Client: The target is an ester cyclase from Waddlia chondrophila.

Its sequence is: MINMDDIERVVSFFESIEKSDWNTLQEIIADDFKYFESTPDPIGKEIWLDFQIAIQTAFPDWAYNIQKVERINNAIEVTVSITGTHLGELNLPIEGFSSLPATRRKIHMPEEHALISLENGKIKELRIEQKLHGSLPGLLEQLGVE

The starting minibinder is: DEEEEEEEELEYAERMRRFFRRLLIRYMEKFANNGDDDGDEEDKKEIFEFLLAFYDFYEDKVKELAKKIKKKKQ

This is the structural model for those sequences.
């Protein structure tokens, strides 16, 4: 089920985010796309895109720095080492969360593993296993958020 | 030193647990002040569950690390 076209789509997925190419990204991901992090209850396409737009606005040089791409059963696991510089306002789509003005801090996230499932040539699921210092909590800590 | 690292991880997990607990409280307070809207309720639940998942993750880490540190000191 996983073929070279699927691997190319996964690479394009990360590249589209890095380039803020939201039109291409929306074409690559399924309408019923689900994002899973620490919970069985996922985030859907609309909210997930709002998070990505907010992050790209805050970190225009956000880079995934793909370390490895592996086929695991019927999915693709991508290992990334995210870097970026906090050059814009970070306004997460979470009501009650204060926006964070640019701090100019450079971030370097720990290695993270993304498990990506495709269906009908579109990315259907993105699963990130939460690590102690990883993902949104780790990002905020590197920015000095208490 | 492995013990020192685990204590630092526990302190970090405790900070993150407090952070997400406070964020959840503020999030719920904002909805208490808003009017009724059926479309917004599903989005609000989705984000609430996302935040709660982080709180639960760090709660579990606090329990795990505290137990591990206690065993090593006995």
């Amino acid at each position: 089920m996983i073929n070279m076209d699927d691997i190319e789509r996964v690479v394009s997925f990360f590249e589209s985010i890095e380039k803020s190419d939201w039109n291409t990204l929306q074409e690559i991901i399924a309408d019923d796309f689900k994002y899973f992090e620490s919970t069985p209850d996922p985030i859907g396409k609309e909210i997930w895109l709002d998070f990505q737009i907010a992050i790209q606005t805050a970190f225009p040089d956000w880079a995934y720095n793909i370390q490895k791409v592996e086929r695991i059963n019927n999915a693709i696991e991508v290992t990334v080492s995210i870097t970026g510089t906090h050059l814009g306002e970070l306004n997460l789509p979470i009501e009650g969360f204060s926006s964070l003005p640019a701090t100019r801090r450079k971030i370097h996230m720990p290695e993270e593993h993304a498990l990506i499932s495709l269906e009908n040539g579109k990315i259907k699921e993105l699963r990130i296993e939460q690590k102690l210092h990883g993902s949104l909590p780790g990002l905020l800590e590197q920015l000095g958020v208490e | 030193d492995e013990e020192e690292e685990e204590e630092e991880e526990l302190e970090y997990a405790e900070r993150m647990r407090r952070f997400f607990r406070r964020l959840l409280i503020r999030y719920m307070e904002k909805f208490a002040n808003n009017g009724d809207d059926d479309g917004d309720e599903e989005d609000k639940k989705e984000i609430f569950e996302f935040l709660l998942a982080f709180y639960d993750f760090y709660e579990d880490k606090v329990k795990e690390l505290a137990k591990k540190i206690k065993k090593k000191k006995q």

What is the site like?

Consultant: Two binder helices lie across target helices and loops, where hydrophobic patches mix with acidic side chains. All structures and binding changes here are computed by a model that judges predicted interfaces; none is measured.

Client: The first candidate is F19W+E46K, one mutation in each helix. How does it fare?

Consultant: It comes out far behind in the prediction. Originally, binder Phe19 rests on target Leu140, Val145 and Glu146, while binder Glu46 touches target Ile43 and Ile47 and hydrogen-bonds to the Gly44 backbone. The mutant cannot be placed reliably, so contacts cannot explain the drop.

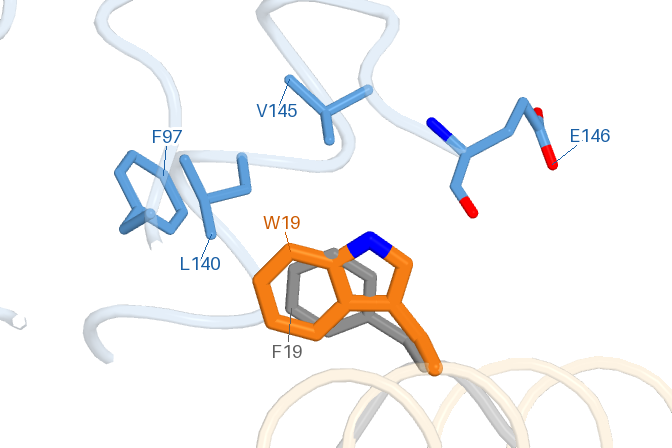
F19W near target Leu140, Val145 and Glu146, with the old side chain gray, the new one orange and target residues blue. The close-ups each come from a single predicted structure, whose polar contacts are dashed; a bond that most other predictions lack is treated as absent in the text.

Client: What about E9Y, in the first helix?

Consultant: Predicted affinity falls sharply. Binder Glu9 lies against target Leu132, and the tyrosine version has no dependable bound structure. The ring may be too bulky there, but that is a guess.

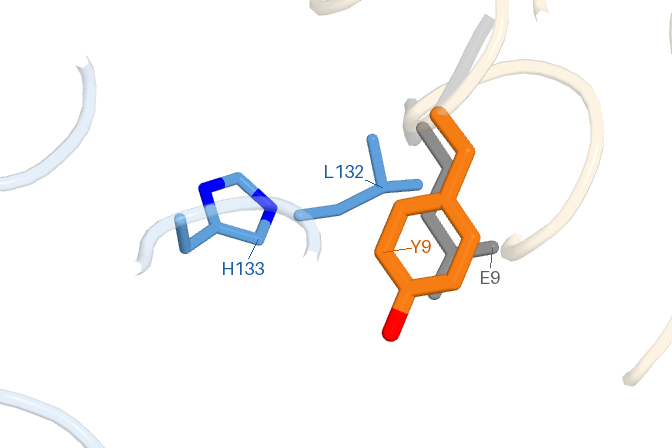
E9Y beside target Leu132 and His133.

Client: And E9D+D43K, one in each helix?

Consultant: That outperforms the start in silico and becomes the working design. Binder Asp9 still touches target Leu132. Binder Lys43 keeps the contact with target Ile47 and adds a salt bridge to target Glu46. A positive charge plausibly suits this acidic patch, though neither mutation appears alone.

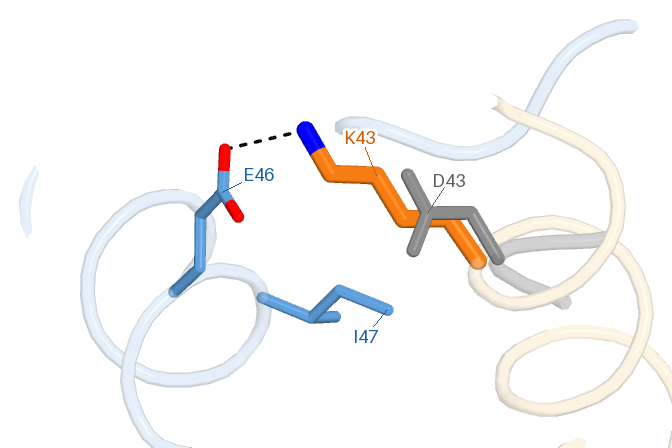
D43K beside target Glu46 and Ile47.

Client: What does Y58M do in the second helix?

Consultant: Predicted affinity rises, so it joins the working design. Methionine keeps tyrosine's packing against target Leu132 and Pro137 but gives up its hydrogen bond to the Leu132 backbone. Binder Tyr12 now supplies that bond and reaches Pro137, while binder Asp9 bonds to target His133. The flexible side chain may let its neighbors settle closer.

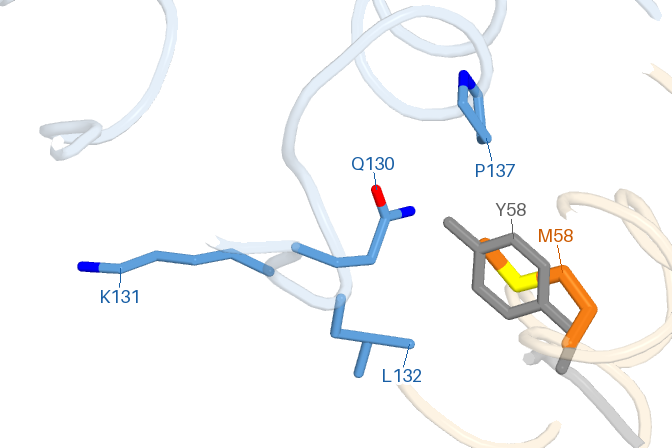
Y58M with target Leu132 and Pro137.

Client: How about F20M+F54D, removing a ring from each helix?

Consultant: It is inferior to the working design by the score. Both binder positions keep target Pro137 but lose Leu136. Binder Asp54 hydrogen-bonds to target Gln130, yet sits near the similarly charged Glu37. Thinner hydrophobic packing may be the cost, but I cannot assign it to either mutation.

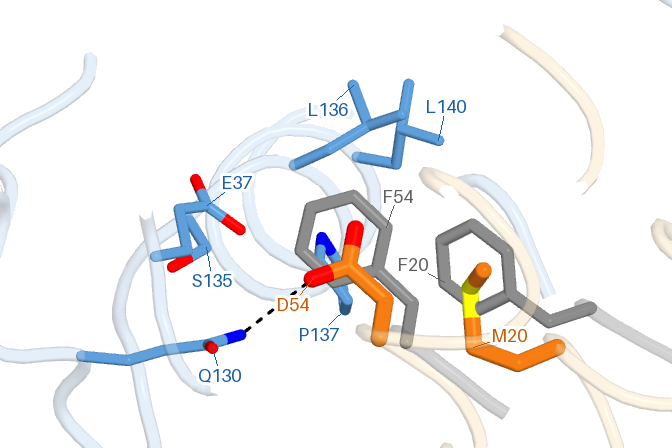
F20M+F54D around target Glu37, Gln130, Leu136 and Pro137.

Client: And F19R+Y55H?

Consultant: This pair underperforms in silico. Binder Arg19 forms a salt bridge with target Glu141 and bonds to the Val145 backbone, but loses phenylalanine's packing against Leu140 and Val145. Binder position 55, in the second helix, has no lasting target contact either way. Polar bonds may be a poor substitute for that packing, although His55 could also matter.

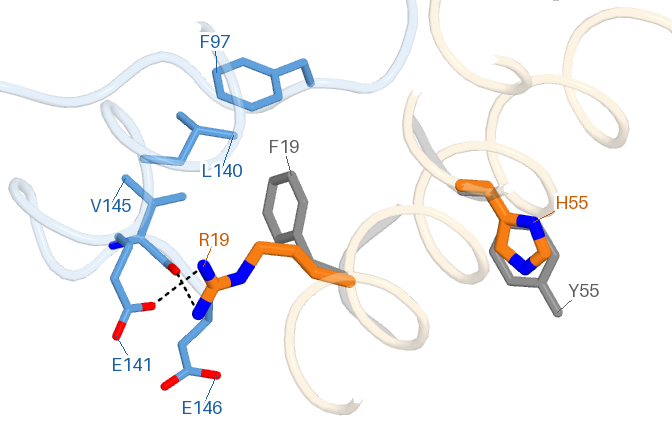
F19R+Y55H with target Leu140, Glu141 and Val145.

Client: What happens with Y27H+F54D?

Consultant: Predicted affinity is about unchanged, so the working design stays. In the first helix, His27 trades packing against target Ile94 and Glu95 for a hydrogen bond to the Glu95 backbone. Binder Asp54 again bonds to target Gln130 near Glu37. This hints that F20M contributes to the earlier loss, unless His27 compensates here.

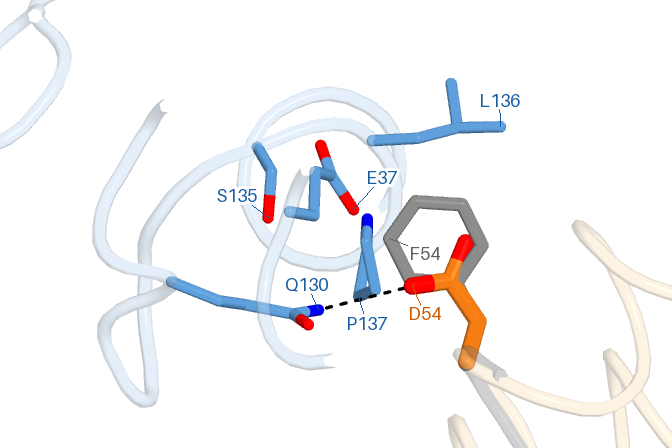
F54D among target Glu37, Gln130 and Pro137.

Client: How does Y27F+E46L compare?

Consultant: It comes out level in the prediction and is not kept. Binder Phe27 retains target Glu95 but loses Ile94, and binder Leu46 touches target Ile47 as glutamate does. Neither the hydroxyl nor the charge seems essential.

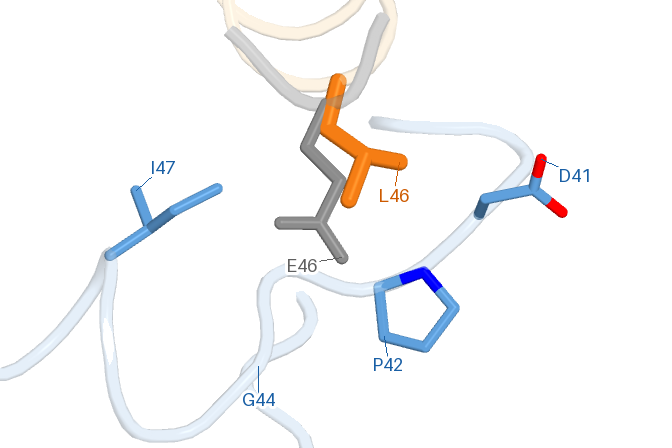
E46L near target Gly44 and Ile47.

Client: And E46Q alone?

Consultant: It is roughly tied by the score, leaving the working design as it is. Binder Gln46 stays against target Ile47 and adds a hydrogen bond to the Gly44 backbone. That bond may merely replace one with water.

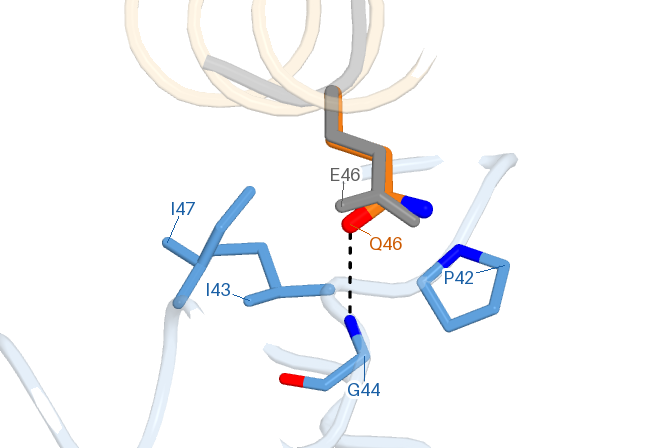
E46Q beside target Gly44 and Ile47.

Client: What about F50L, in the second helix?

Consultant: Predicted affinity holds steady, and the mutation is not adopted. Leucine keeps target Ile43 and Phe51 while exchanging Tyr35 for Glu37. A smaller hydrophobic side chain apparently covers this patch adequately.

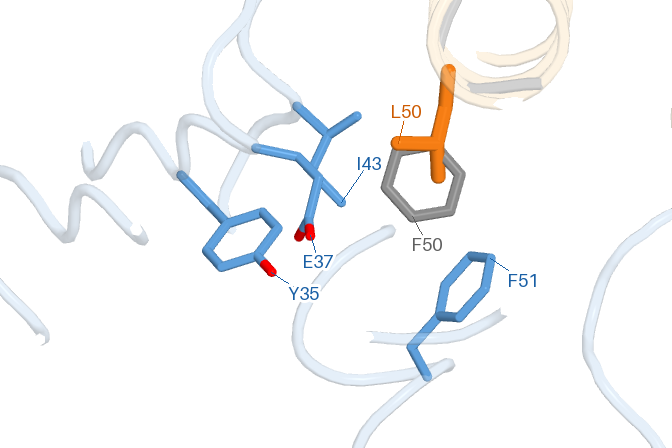
F50L among target Tyr35, Glu37, Ile43 and Phe51.

Client: And next door, E49I?

Consultant: It performs about equally in silico and is set aside. Isoleucine still touches target Asp41 and removes a close pairing of negative charges. Perhaps water already screens that repulsion.

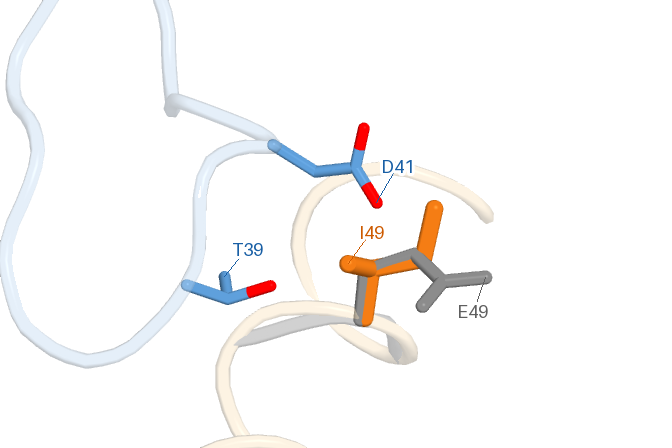
E49I near target Thr39 and Asp41.

Client: Farther along that helix, what does F57I do?

Consultant: The prediction is essentially the same, so binder Phe57 stays. The ring spans target Gln130, Lys131 and Leu132, whereas isoleucine reaches only Gln130. Those extra contacts appear dispensable.

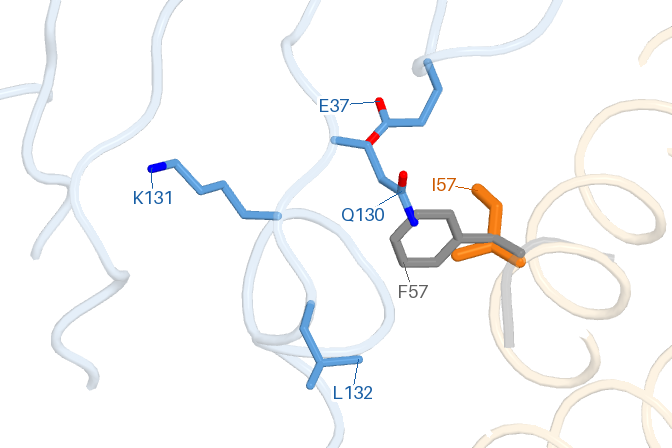
F57I with target Gln130, Lys131 and Leu132.

Client: And A53S, on the same helix?

Consultant: It is on a par by the score and is not carried forward. Both small side chains sit against target Thr39, and serine's hydroxyl gains no hydrogen bond to the target.

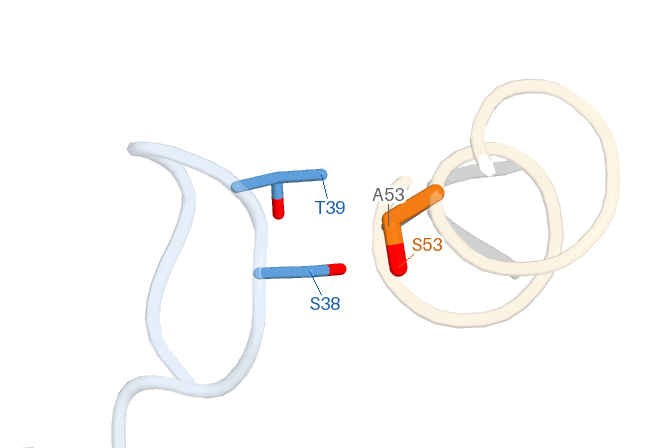
A53S beside target Ser38 and Thr39.

Client: How does A13D+K43H fare?

Consultant: Predicted affinity falls steeply. Binder His43 keeps target Ile47 but loses lysine's salt bridge, which in the working design goes to target Asp50. Position 13, in the first helix, only grazes target Leu132 before and after, yet binder Tyr12 loses its bond to that residue and binder Phe57 its contact. The lost bridge, an acid near leucine, or both could be responsible.

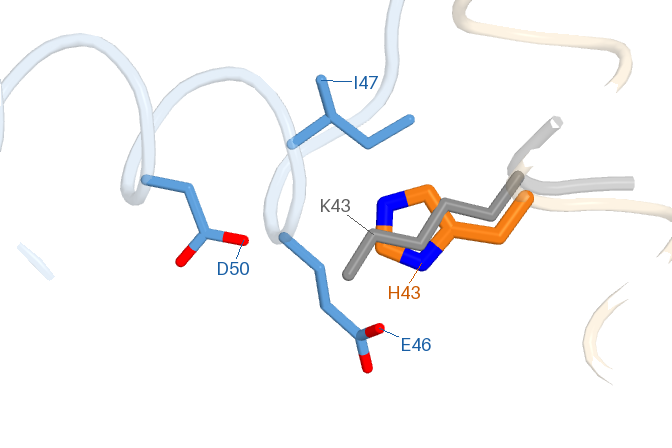
K43H with target Glu46, Ile47 and Asp50.

Client: What about F20W+F57V?

Consultant: It underperforms by a wide margin in silico. Binder Trp20 adds target Leu140 to Leu136 and Pro137, while binder Val57 keeps only target Gln130. Binder Tyr12 loses its bond to target Leu132 and its contact with Pro137. Since F57I is tolerated, I suspect the larger tryptophan displaces its neighbors, though valine's effect is not isolated.

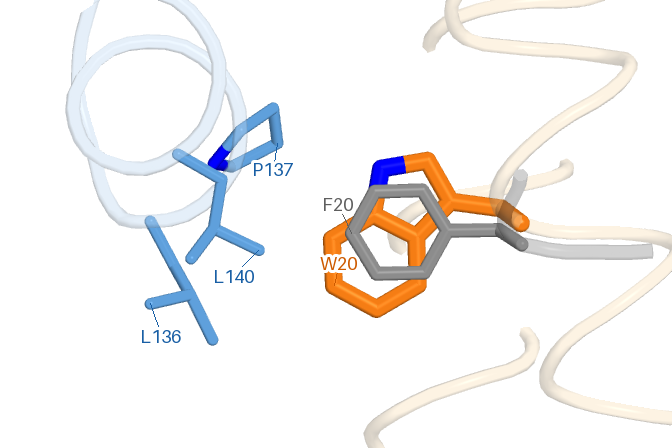
F20W against target Leu136, Pro137 and Leu140.

Client: And R15E+F54R?

Consultant: That candidate is far inferior by the score. In the first helix, Glu15 loses arginine's salt bridge to target Glu141 and finds no stable partner. Binder Arg54 bridges to target Glu37 and bonds to Ser135, but leaves Leu136. Reversing the charge facing Glu141 is a plausible cause, though Arg54 may contribute.

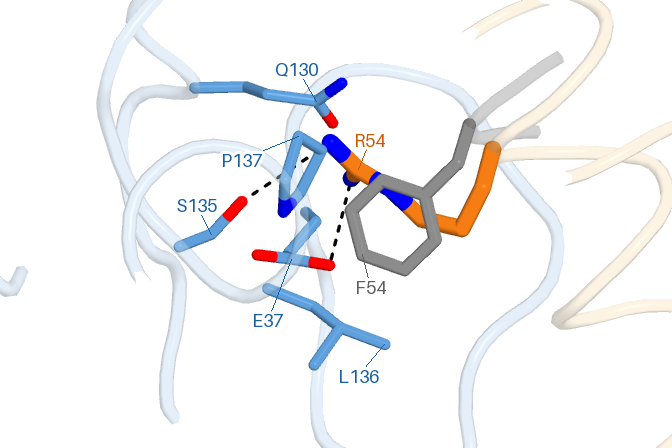
F54R among target Glu37, Ser135 and Leu136.

Client: Which design is best overall?

Consultant: The one carrying E9D+D43K+Y58M, which comes out far ahead of the start in the prediction, with a confidently modelled interface.

Its sequence is: DEEEEEEEDLEYAERMRRFFRRLLIRYMEKFANNGDDDGDEEKKKEIFEFLLAFYDFMEDKVKELAKKIKKKKQ

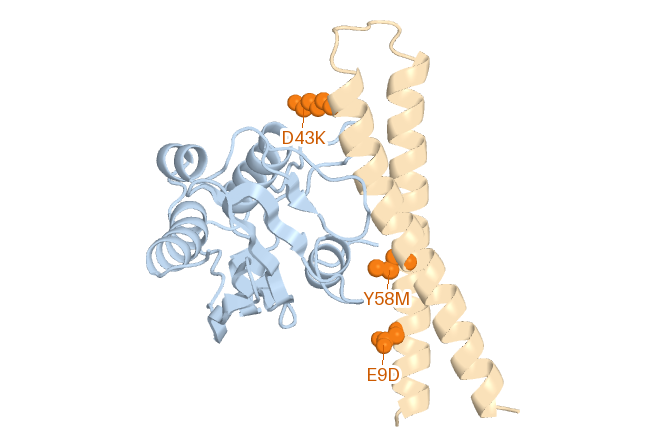
The whole final complex, with the target pale blue, the binder pale orange and side chains that differ from the start as orange spheres.

Client: So what does this target want from a binder?

Consultant: The predictions favor a hydrophobic center flanked by positive charges. Binder Phe19, Phe20 and Met58 cover target Leu132, Leu136, Pro137 and Leu140 between them, and binder Tyr12 bonds to the nearby target backbone. Binder Arg15 and Lys43 pair with target Glu141 and Asp50, while a short acid at binder position 9 meets target His133. Among the gains, only Met58 is isolated.

Binder positions 27, 46, 49, 50, 53 and 57 accept some substitutions without predicted benefit, and position 54 tolerates aspartate in one pairing. The predictions disfavor tyrosine at binder position 9. With less certainty, because the mutations come in pairs, they also argue against replacing the phenylalanines at 19 and 20, placing an acid at 13, or giving up the positive charges at 15 and 43.